# Reading mutations in a minibinder against a carbon storage regulator

The starting design is a 63-residue minibinder with three helices, and its target is a carbon storage regulator from an unclassified Thioalkalivibrio. Every structure and every effect on binding described here is a computed estimate, not a measurement.

Target sequence: MNDASKADDGRSTLALTRRPGEAICIGPDVRVTYSVGSSGPRIMVEAPRDMPVRRESLLPDPATLEREAEEAAEQGDPEYIGPISTLVLGVGGGERVHLGRPGLDVELAISPRSADAARFAITAPRELTILRDELAEDLAAA

Starting binder sequence: NLKDKKKLSSKEIMKLLKIIDKEAKKLSKKDKKKVDYFIEYLGYHGQFTKKGFKKFMKFVKSL

A model of the two together, with the target as the first chain:
């Protein structure tokens, strides 16, 4: 075990193609849905609230883009508090998104392959099942 | 108004984003990026709620 700094990764990679509206299930608690918005491709990530989701490229600080109206009247608006968070991230070709601990947990690399399809390379611990959403639904129905 | 702060389902979020994207279609590339940033902001702050999307639509229309 301890001298089994065997493949440090302990992870495997699955590559698959998704079109807008199609999703991937990663383990029991994570779902990633592909879509295309007005400025390009996006993913919607549903994950446990305590699982950090972070893209590798830096984004402008939310406060930098936040309007003064957000700071003024609605500064104290309650945030949603619950077990599952939902994030919607713009992704460019080749961007990586990390869920959980970088290098240890889930990593997504998304690249466009055609006008309305993208290739997902999903790296995750081997014990996590990665399935196209339609297949996970089939297994649940069986 | 408490019902405006209830979390939206993933299906509701996708429907509302389509409406926002229709409104944003005419915007410049720079302004479309601001729209995507605001969407990310809503997620990080747990504001995928009816109130959050009302604020978001107002923001998009101000561009």
């Amino acid at each position: 075990m301890n001298d089994a700094s065997k493949a440090d990764d302990g992870r495997s990679t699955l590559a698959l193609t998704r079109r807008p509206g199609e999703a991937i299930c990663i383990g029991p608690d994570v779902r990633v849905t592909y879509s295309v918005g007005s400025s390009g491709p996006r993913i919607m990530v549903e994950a446990p609230r305590d699982m950090p989701v972070r893209r590798e490229s830096l984004l402008p600080d939310p406060a930098t883009l936040e309007r003064e109206a957000e700071e003024a009247a609605e500064q104290g608006d309650p945030e949603y508090i619950g077990p599952i968070s939902t994030l919607v991230l713009g992704v460019g070709g080749g961007e990586r998104v990390h869920l959980g601990r970088p290098g240890l947990d889930v990593e997504l690399a998304i690249s466009p392959r055609s006008a309305d399809a993208a290739r997902f390379a999903i790296t995750a611990p081997r014990e996590l099942t990665i399935l196209r959403d339609e297949l996970a639904e089939d297994l649940a129905a069986a | 108004n408490l019902k405006d702060k209830k979390k939206l389902s993933s299906k509701e979020i996708m429907k509302l984003l389509k409406i926002i994207d229709k409104e944003a279609k005419k915007l410049s590339k720079k302004d479309k990026k601001k729209v995507d940033y605001f969407i990310e902001y809503l997620g990080y702050h747990g504001q995928f709620t009816k109130k959050g999307f009302k604020k978001f639509m107002k923001f998009v229309k101000s561009l």

The binder's first two helices and nearby loops lie against the target's strands. Binder Ile13, Met14, Leu17, Ile39 and Phe48 cover a patch that includes target Met44, Thr86, Leu87 and Val88. Binder Asp21 and Asp36 pair with target Arg42, and binder Glu40 with target Arg55.

Each variant mutates the running best, initially the starting design. Its mutations carry forward only if it is predicted to improve binding.

## Leu17Val

Would the Leu17Val variant bind better or worse than the running best?

Prediction: worse. In the first helix, binder Leu17 packs against target Val88. Valine loses that contact and only grazes target Arg42. It is just as much a hydrocarbon but one carbon shorter, so the likely problem is reach.

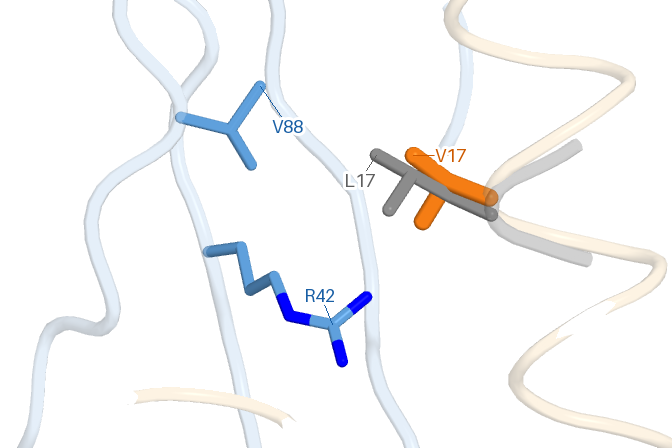
Leu17Val near target Arg42 and Val88, with the old side chain gray, the new one orange and target residues blue. In every panel, a dashed line is a polar contact in that particular model; the text follows the consensus of the predictions, so the two can differ.

## Leu17Val + Leu63Gln

Is Leu17Val + Leu63Gln a gain, a loss or a wash?

Prediction: a loss. Binder Val17 again misses target Val88, while the binder's last residue makes no lasting contact as leucine or glutamine. The pose moves, and binder Tyr37 and Tyr41 lose their packing against target Leu65, Glu66 and Glu70. Leu17Val is unfavorable alone, so Leu63Gln need not be to blame.

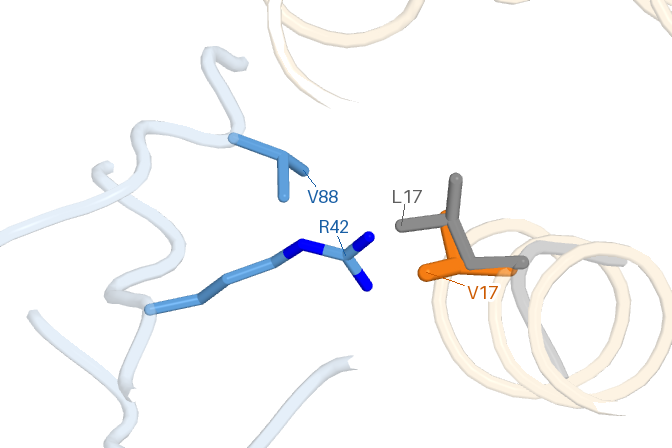
Leu17Val with target Arg42 and Val88.

## Ala24His

Should we expect Ala24His to boost binding?

Prediction: no, expect a decline. Binder Ala24, in the first helix, only brushes target Ser38. Histidine hydrogen-bonds to that serine, but binder Lys32 loses its contact there, the salt bridge from binder Asp36 to target Arg42 breaks, and binder Tyr41 leaves target Glu66. The new bond apparently costs more than it brings.

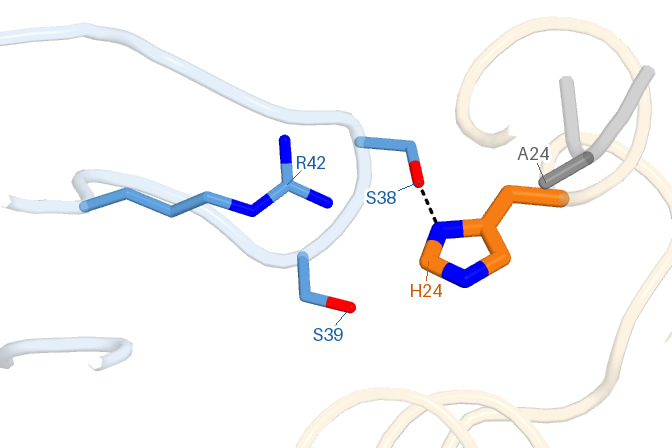
Ala24His with target Ser38, Ser39 and Arg42.

## Ile13Thr + Asp21Leu

Which way does Ile13Thr + Asp21Leu move binding?

Prediction: seemingly a large loss, with no reliable pose for the variant. Binder Ile13 packs against target Met44 and Thr86. Binder Asp21 hydrogen-bonds to the backbone and side chain of target Ser38 and pairs with target Arg42. Threonine offers less nonpolar surface, and leucine's side chain can form none of those bonds. Either could be responsible.

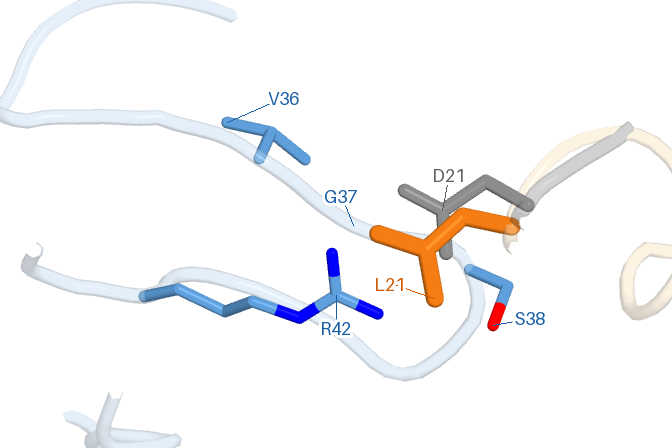
Asp21Leu with target Val36, Gly37, Ser38 and Arg42, the variant overlaid on the earlier design's pose.

## Gly43Ala

How does predicted affinity change with Gly43Ala?

Prediction: it falls sharply, and no dependable pose emerges. Binder Gly43, in the second helix, makes only glancing contact with target Thr86 and Leu87. Alanine usually suits a helix, but here there is probably no room for even a methyl group. A residue with little contact may be what lets its neighbors get close.

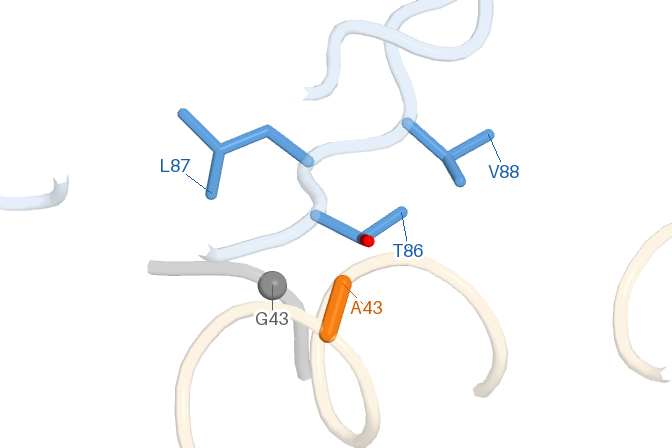
Gly43Ala with target Thr86, Leu87 and Val88.

## Tyr41Gln

True or false: Tyr41Gln weakens predicted binding.

Prediction: true. From the second helix, binder Tyr41 lies against target Glu66 and Glu70 and hydrogen-bonds to the latter. Glutamine keeps no stable contact, and binder Tyr37 also leaves target Pro60. Glutamine can form hydrogen bonds too, so the ring's reach and breadth are probably what it lacks.

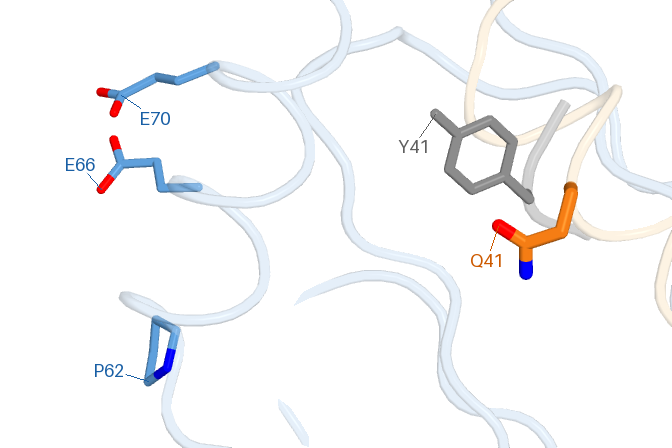
Tyr41Gln with target Pro62, Glu66 and Glu70.

## Ile13Leu + Phe59Tyr

Would Ile13Leu + Phe59Tyr bind better or worse than the running best?

Prediction: about the same, so neither mutation is kept. Binder Leu13 holds on to target Met44 but gives up target Thr86. In the third helix, binder Tyr59 reaches target Ala72, whereas phenylalanine has no consistent partner. These conservative swaps may each be harmless, or they may cancel.

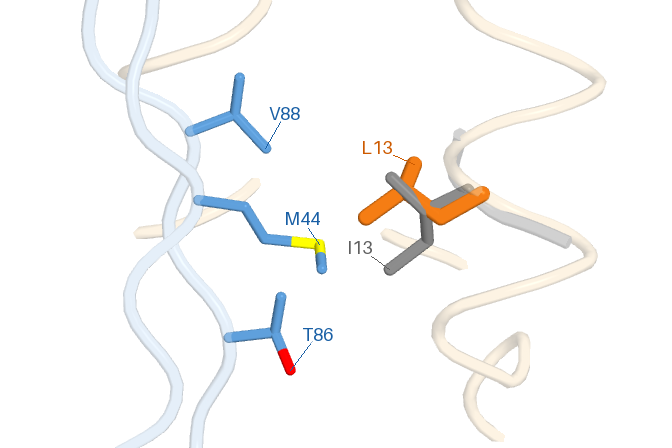
Ile13Leu with target Met44, Thr86 and Val88.

## Phe59Met

Is Phe59Met a gain, a loss or a wash?

Prediction: a loss. Neither side chain touches the target consistently, so direct contacts do not explain it. Binder Tyr41 does lose its packing against target Glu70. Perhaps an aromatic ring at position 59, which the tyrosine variant retains, supports the binder's own fold.

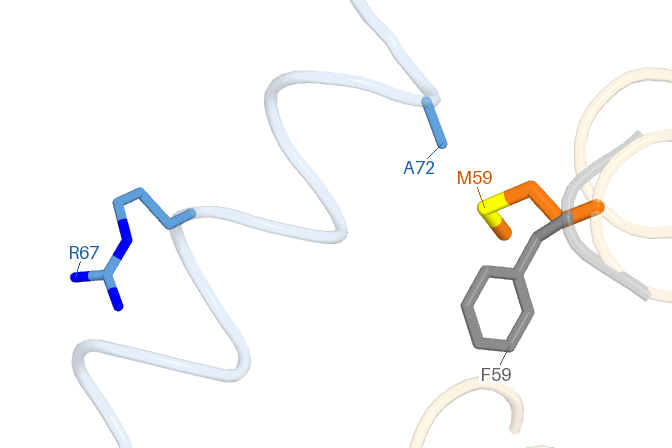
Phe59Met with target Arg67 and Ala72.

## Tyr44Arg

Should we expect Tyr44Arg to boost binding?

Prediction: yes, a boost is likely, and this variant becomes the running best. In the second helix, binder Arg44 does what tyrosine does, hydrogen-bonding to the backbone of target Val53 and packing against target Leu87. Binder Tyr41 loses target Glu66. These contacts leave the gain unexplained, though arginine's flexible chain and charged tip may suit a backbone carbonyl better.

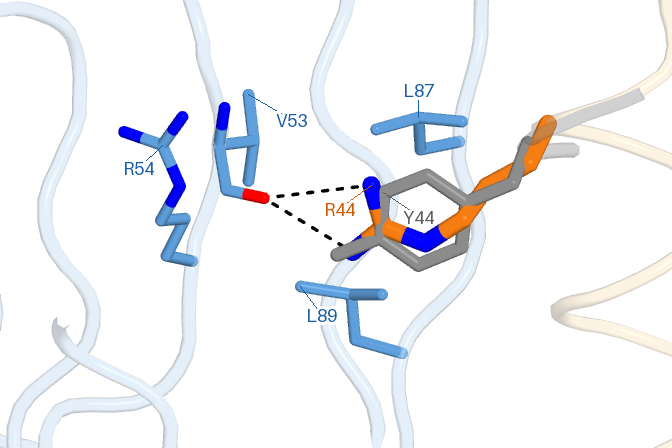
Tyr44Arg with target Val53, Arg54, Leu87 and Leu89.

## Asp36Trp

Which way does Asp36Trp move binding?

Prediction: seemingly a large loss. Binder Asp36, in the second helix, hydrogen-bonds to target Ser39 and forms a salt bridge with target Arg42. Tryptophan merely rests against both. Binder Ser10 and Leu17 gain packing on target Met44 and Arg42, respectively, but packing appears to be a poor substitute for the negative charge.

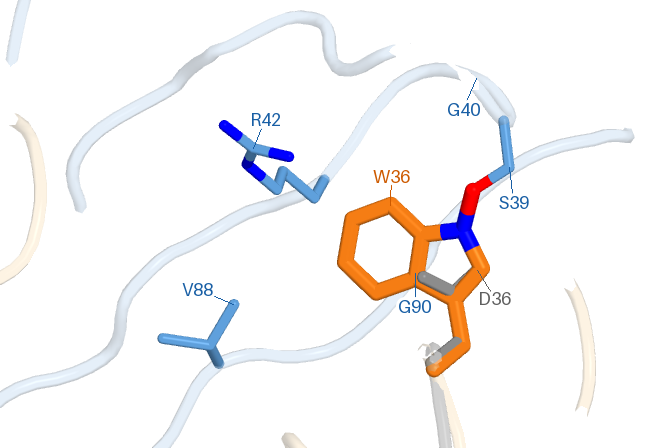
Asp36Trp with target Ser39, Gly40, Arg42, Val88 and Gly90, the old binder overlaid on the new pose.

## Ser10Asn + Glu40Leu

How does predicted affinity change with Ser10Asn + Glu40Leu?

Prediction: it falls. In the running best, binder Ser10 hydrogen-bonds to target Glu46. Asparagine keeps that bond and adds packing there and on target Met44. Binder Leu40 gives up glutamate's salt bridge to target Arg55 and only skims target Leu87, Val88 and Leu89. Binder Lys55 gains a bond to the backbone of target Ala73, while binder Lys7, Ile13 and Lys32 lose contacts. The missing salt bridge is a plausible cause, but is not isolated.

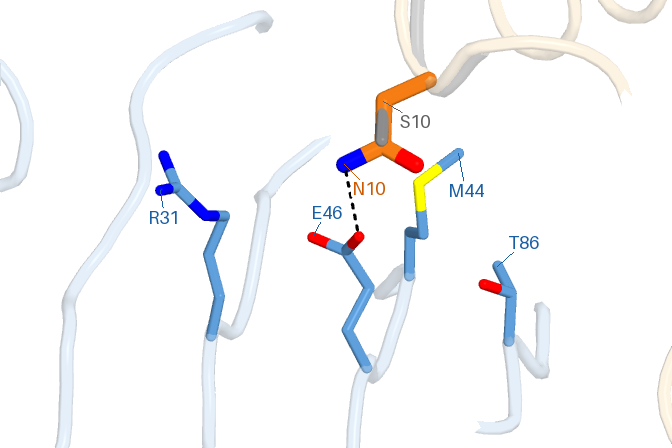
Ser10Asn with target Arg31, Met44, Glu46 and Thr86, the old binder overlaid on the new pose.

## Ile39Trp

True or false: Ile39Trp weakens predicted binding.

Prediction: true, and by a wide margin. Both side chains pack against target Val88 from the second helix, but with tryptophan the binder shifts. Binder Lys7 and Asp21 lose hydrogen bonds to target Ile84 and Ser38, respectively, and binder Asp36 loses its salt bridge to target Arg42. The bulky ring probably pries the surfaces apart.

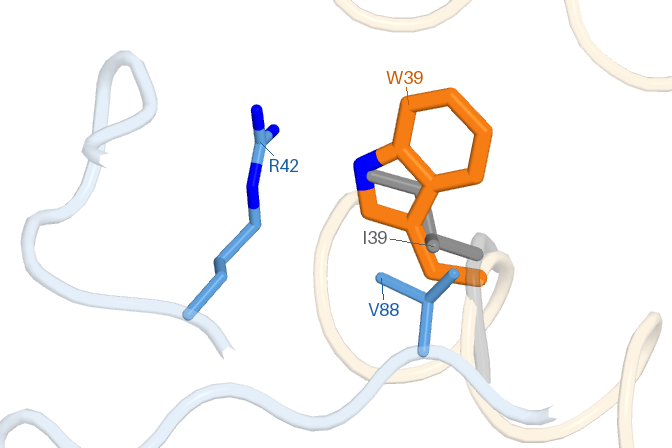
Ile39Trp with target Arg42 and Val88.

## Ser10Thr + Phe48Trp

Would Ser10Thr + Phe48Trp bind better or worse than the running best?

Prediction: much worse. Binder Thr10 keeps the bond to target Glu46 and adds packing there and on target Met44. Binder Phe48, in a loop, spans target Thr86, Leu87 and Val88, but tryptophan misses Leu87. Binder Lys7 and Lys32 also lose their holds on target Ile84 and Ser39. The larger ring may fit poorly, though both variants that enlarge Ser10 lose those same lysine contacts, so the blame cannot be assigned.

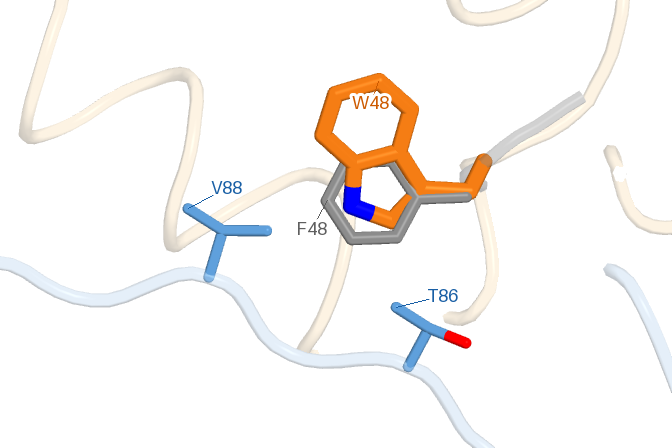
Phe48Trp with target Thr86 and Val88, the old binder overlaid on the new pose.

## Lys7Thr + Lys32Gln

Is Lys7Thr + Lys32Gln a gain, a loss or a wash?

Prediction: a wash, and the pair is dropped. Binder Thr7 loses lysine's hydrogen bond to the backbone of target Ile84, while binder Gln32 packs against target Ser38 and Ser39 as lysine does. The pose moves, yet neither positive charge appears essential.

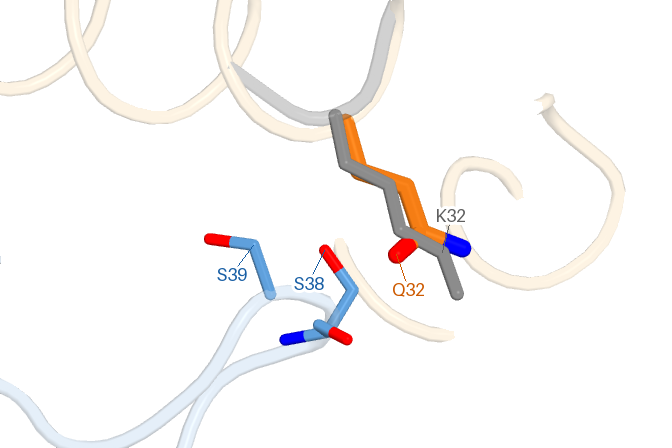
Lys32Gln with target Ser38 and Ser39.

## Ala24Ser

Should we expect Ala24Ser to boost binding?

Prediction: no, expect a decline. Like alanine, binder Ser24 only grazes target Ser38, and binder Lys32 loses target Ser39. Histidine here also disturbs Lys32, which suggests that a small, nonpolar, helix-favoring residue best preserves this corner.

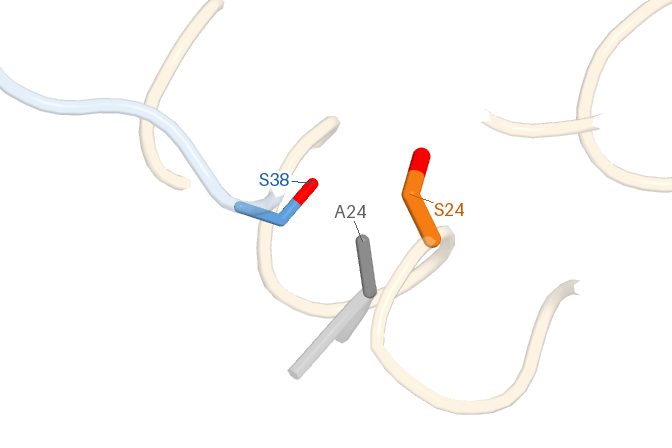
Ala24Ser with target Ser38.

## Lys3Glu + Gly46Asn

Which way does Lys3Glu + Gly46Asn move binding?

Prediction: seemingly a gain, and both mutations join Tyr44Arg in the running best. Binder position 3 has no lasting contact with either charge. Binder Gly46 bonds to target Tyr80 in the starting design but no longer does so steadily after Tyr44Arg. Asparagine restores a hydrogen bond from this loop to the Tyr80 backbone. That is an appealing explanation, though the charge reversal may contribute.

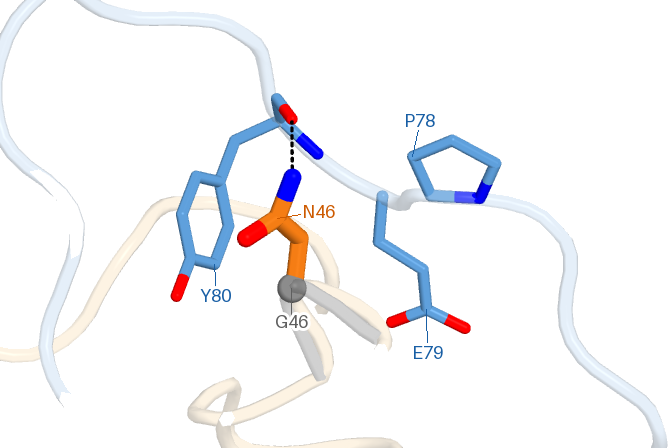
Gly46Asn with target Pro78, Glu79 and Tyr80, the old binder overlaid on the new pose.

## Asp36Glu

How does predicted affinity change with Asp36Glu?

Prediction: it holds steady, so aspartate stays. The pose adjusts, but binder Glu36 keeps the hydrogen bond to target Ser39 and the salt bridge to target Arg42. Set beside the tryptophan variant, this suggests that charge matters more here than exact length.

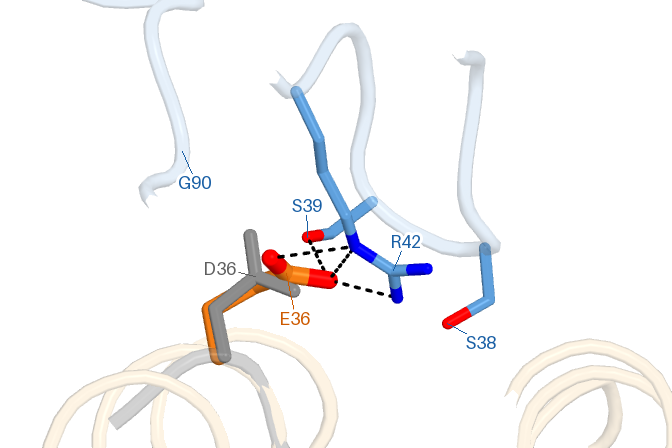
Asp36Glu with target Ser38, Ser39, Arg42 and Gly90.

## Tyr37Glu + Gly52Ala

True or false: Tyr37Glu + Gly52Ala weakens predicted binding.

Prediction: false; binding barely shifts, and the pair is not kept. Binder Tyr37 has by now lost its early contacts, and neither position engages the target steadily before or after mutation. As the pose moves, binder Ser10 gains packing on target Glu46 and binder Phe48 loses target Leu87, possibly an even trade.

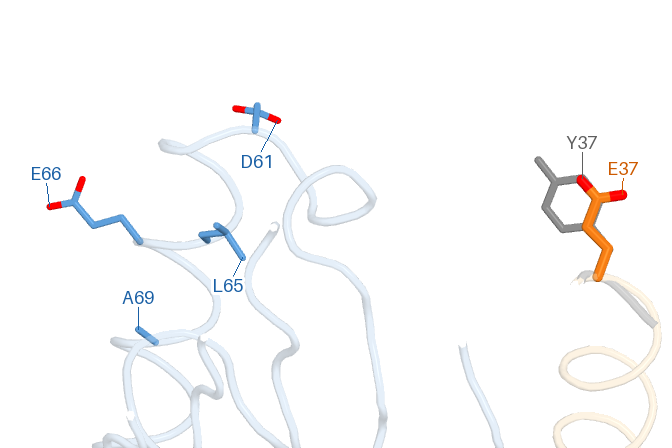
Tyr37Glu with target Asp61, Leu65, Glu66 and Ala69.

## The final design

The best design overall carries Lys3Glu + Tyr44Arg + Gly46Asn. It is predicted to bind far better than the start, with a confidently modelled interface.

Final binder sequence: NLEDKKKLSSKEIMKLLKIIDKEAKKLSKKDKKKVDYFIEYLGRHNQFTKKGFKKFMKFVKSL

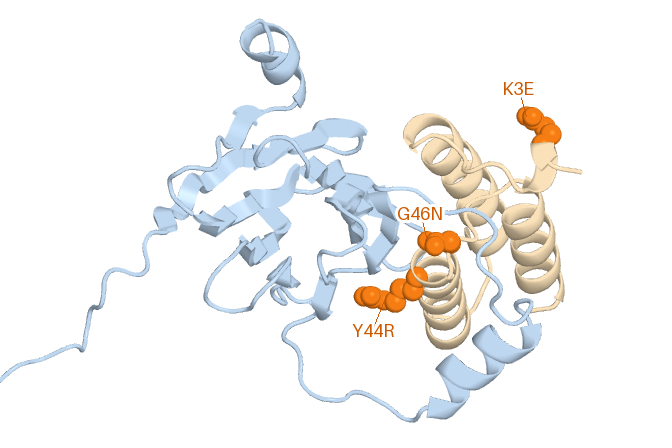
The final complex, with the target pale blue, the binder pale orange and side chains that differ from the start as orange spheres.

## What this target wants

The predictions favor a closely fitted nonpolar center. Target Val88 is best served by binder Leu17, Ile39 and Phe48, and target Met44 by hydrophobic side chains such as binder Ile13 and Met14. Binder position 43 appears to need glycine.

Around that center, the predictions favor acids facing the target's arginines: binder Asp21 and either acid at position 36 for Arg42, and binder Glu40 for Arg55. The evidence is clearest at 36, since 21 and 40 change only in pairs. They also favor binder Arg44 and, less certainly, Asn46, which bond to the backbones of target Val53 and Tyr80. Binder Ala24, Tyr41 and an aromatic residue at 59 look worth keeping, although the last two have no steady target contact in the final model.

The changes to avoid, by these predictions, are shortening Leu17, crowding the center with tryptophan, and trading a salt bridge for hydrophobic bulk.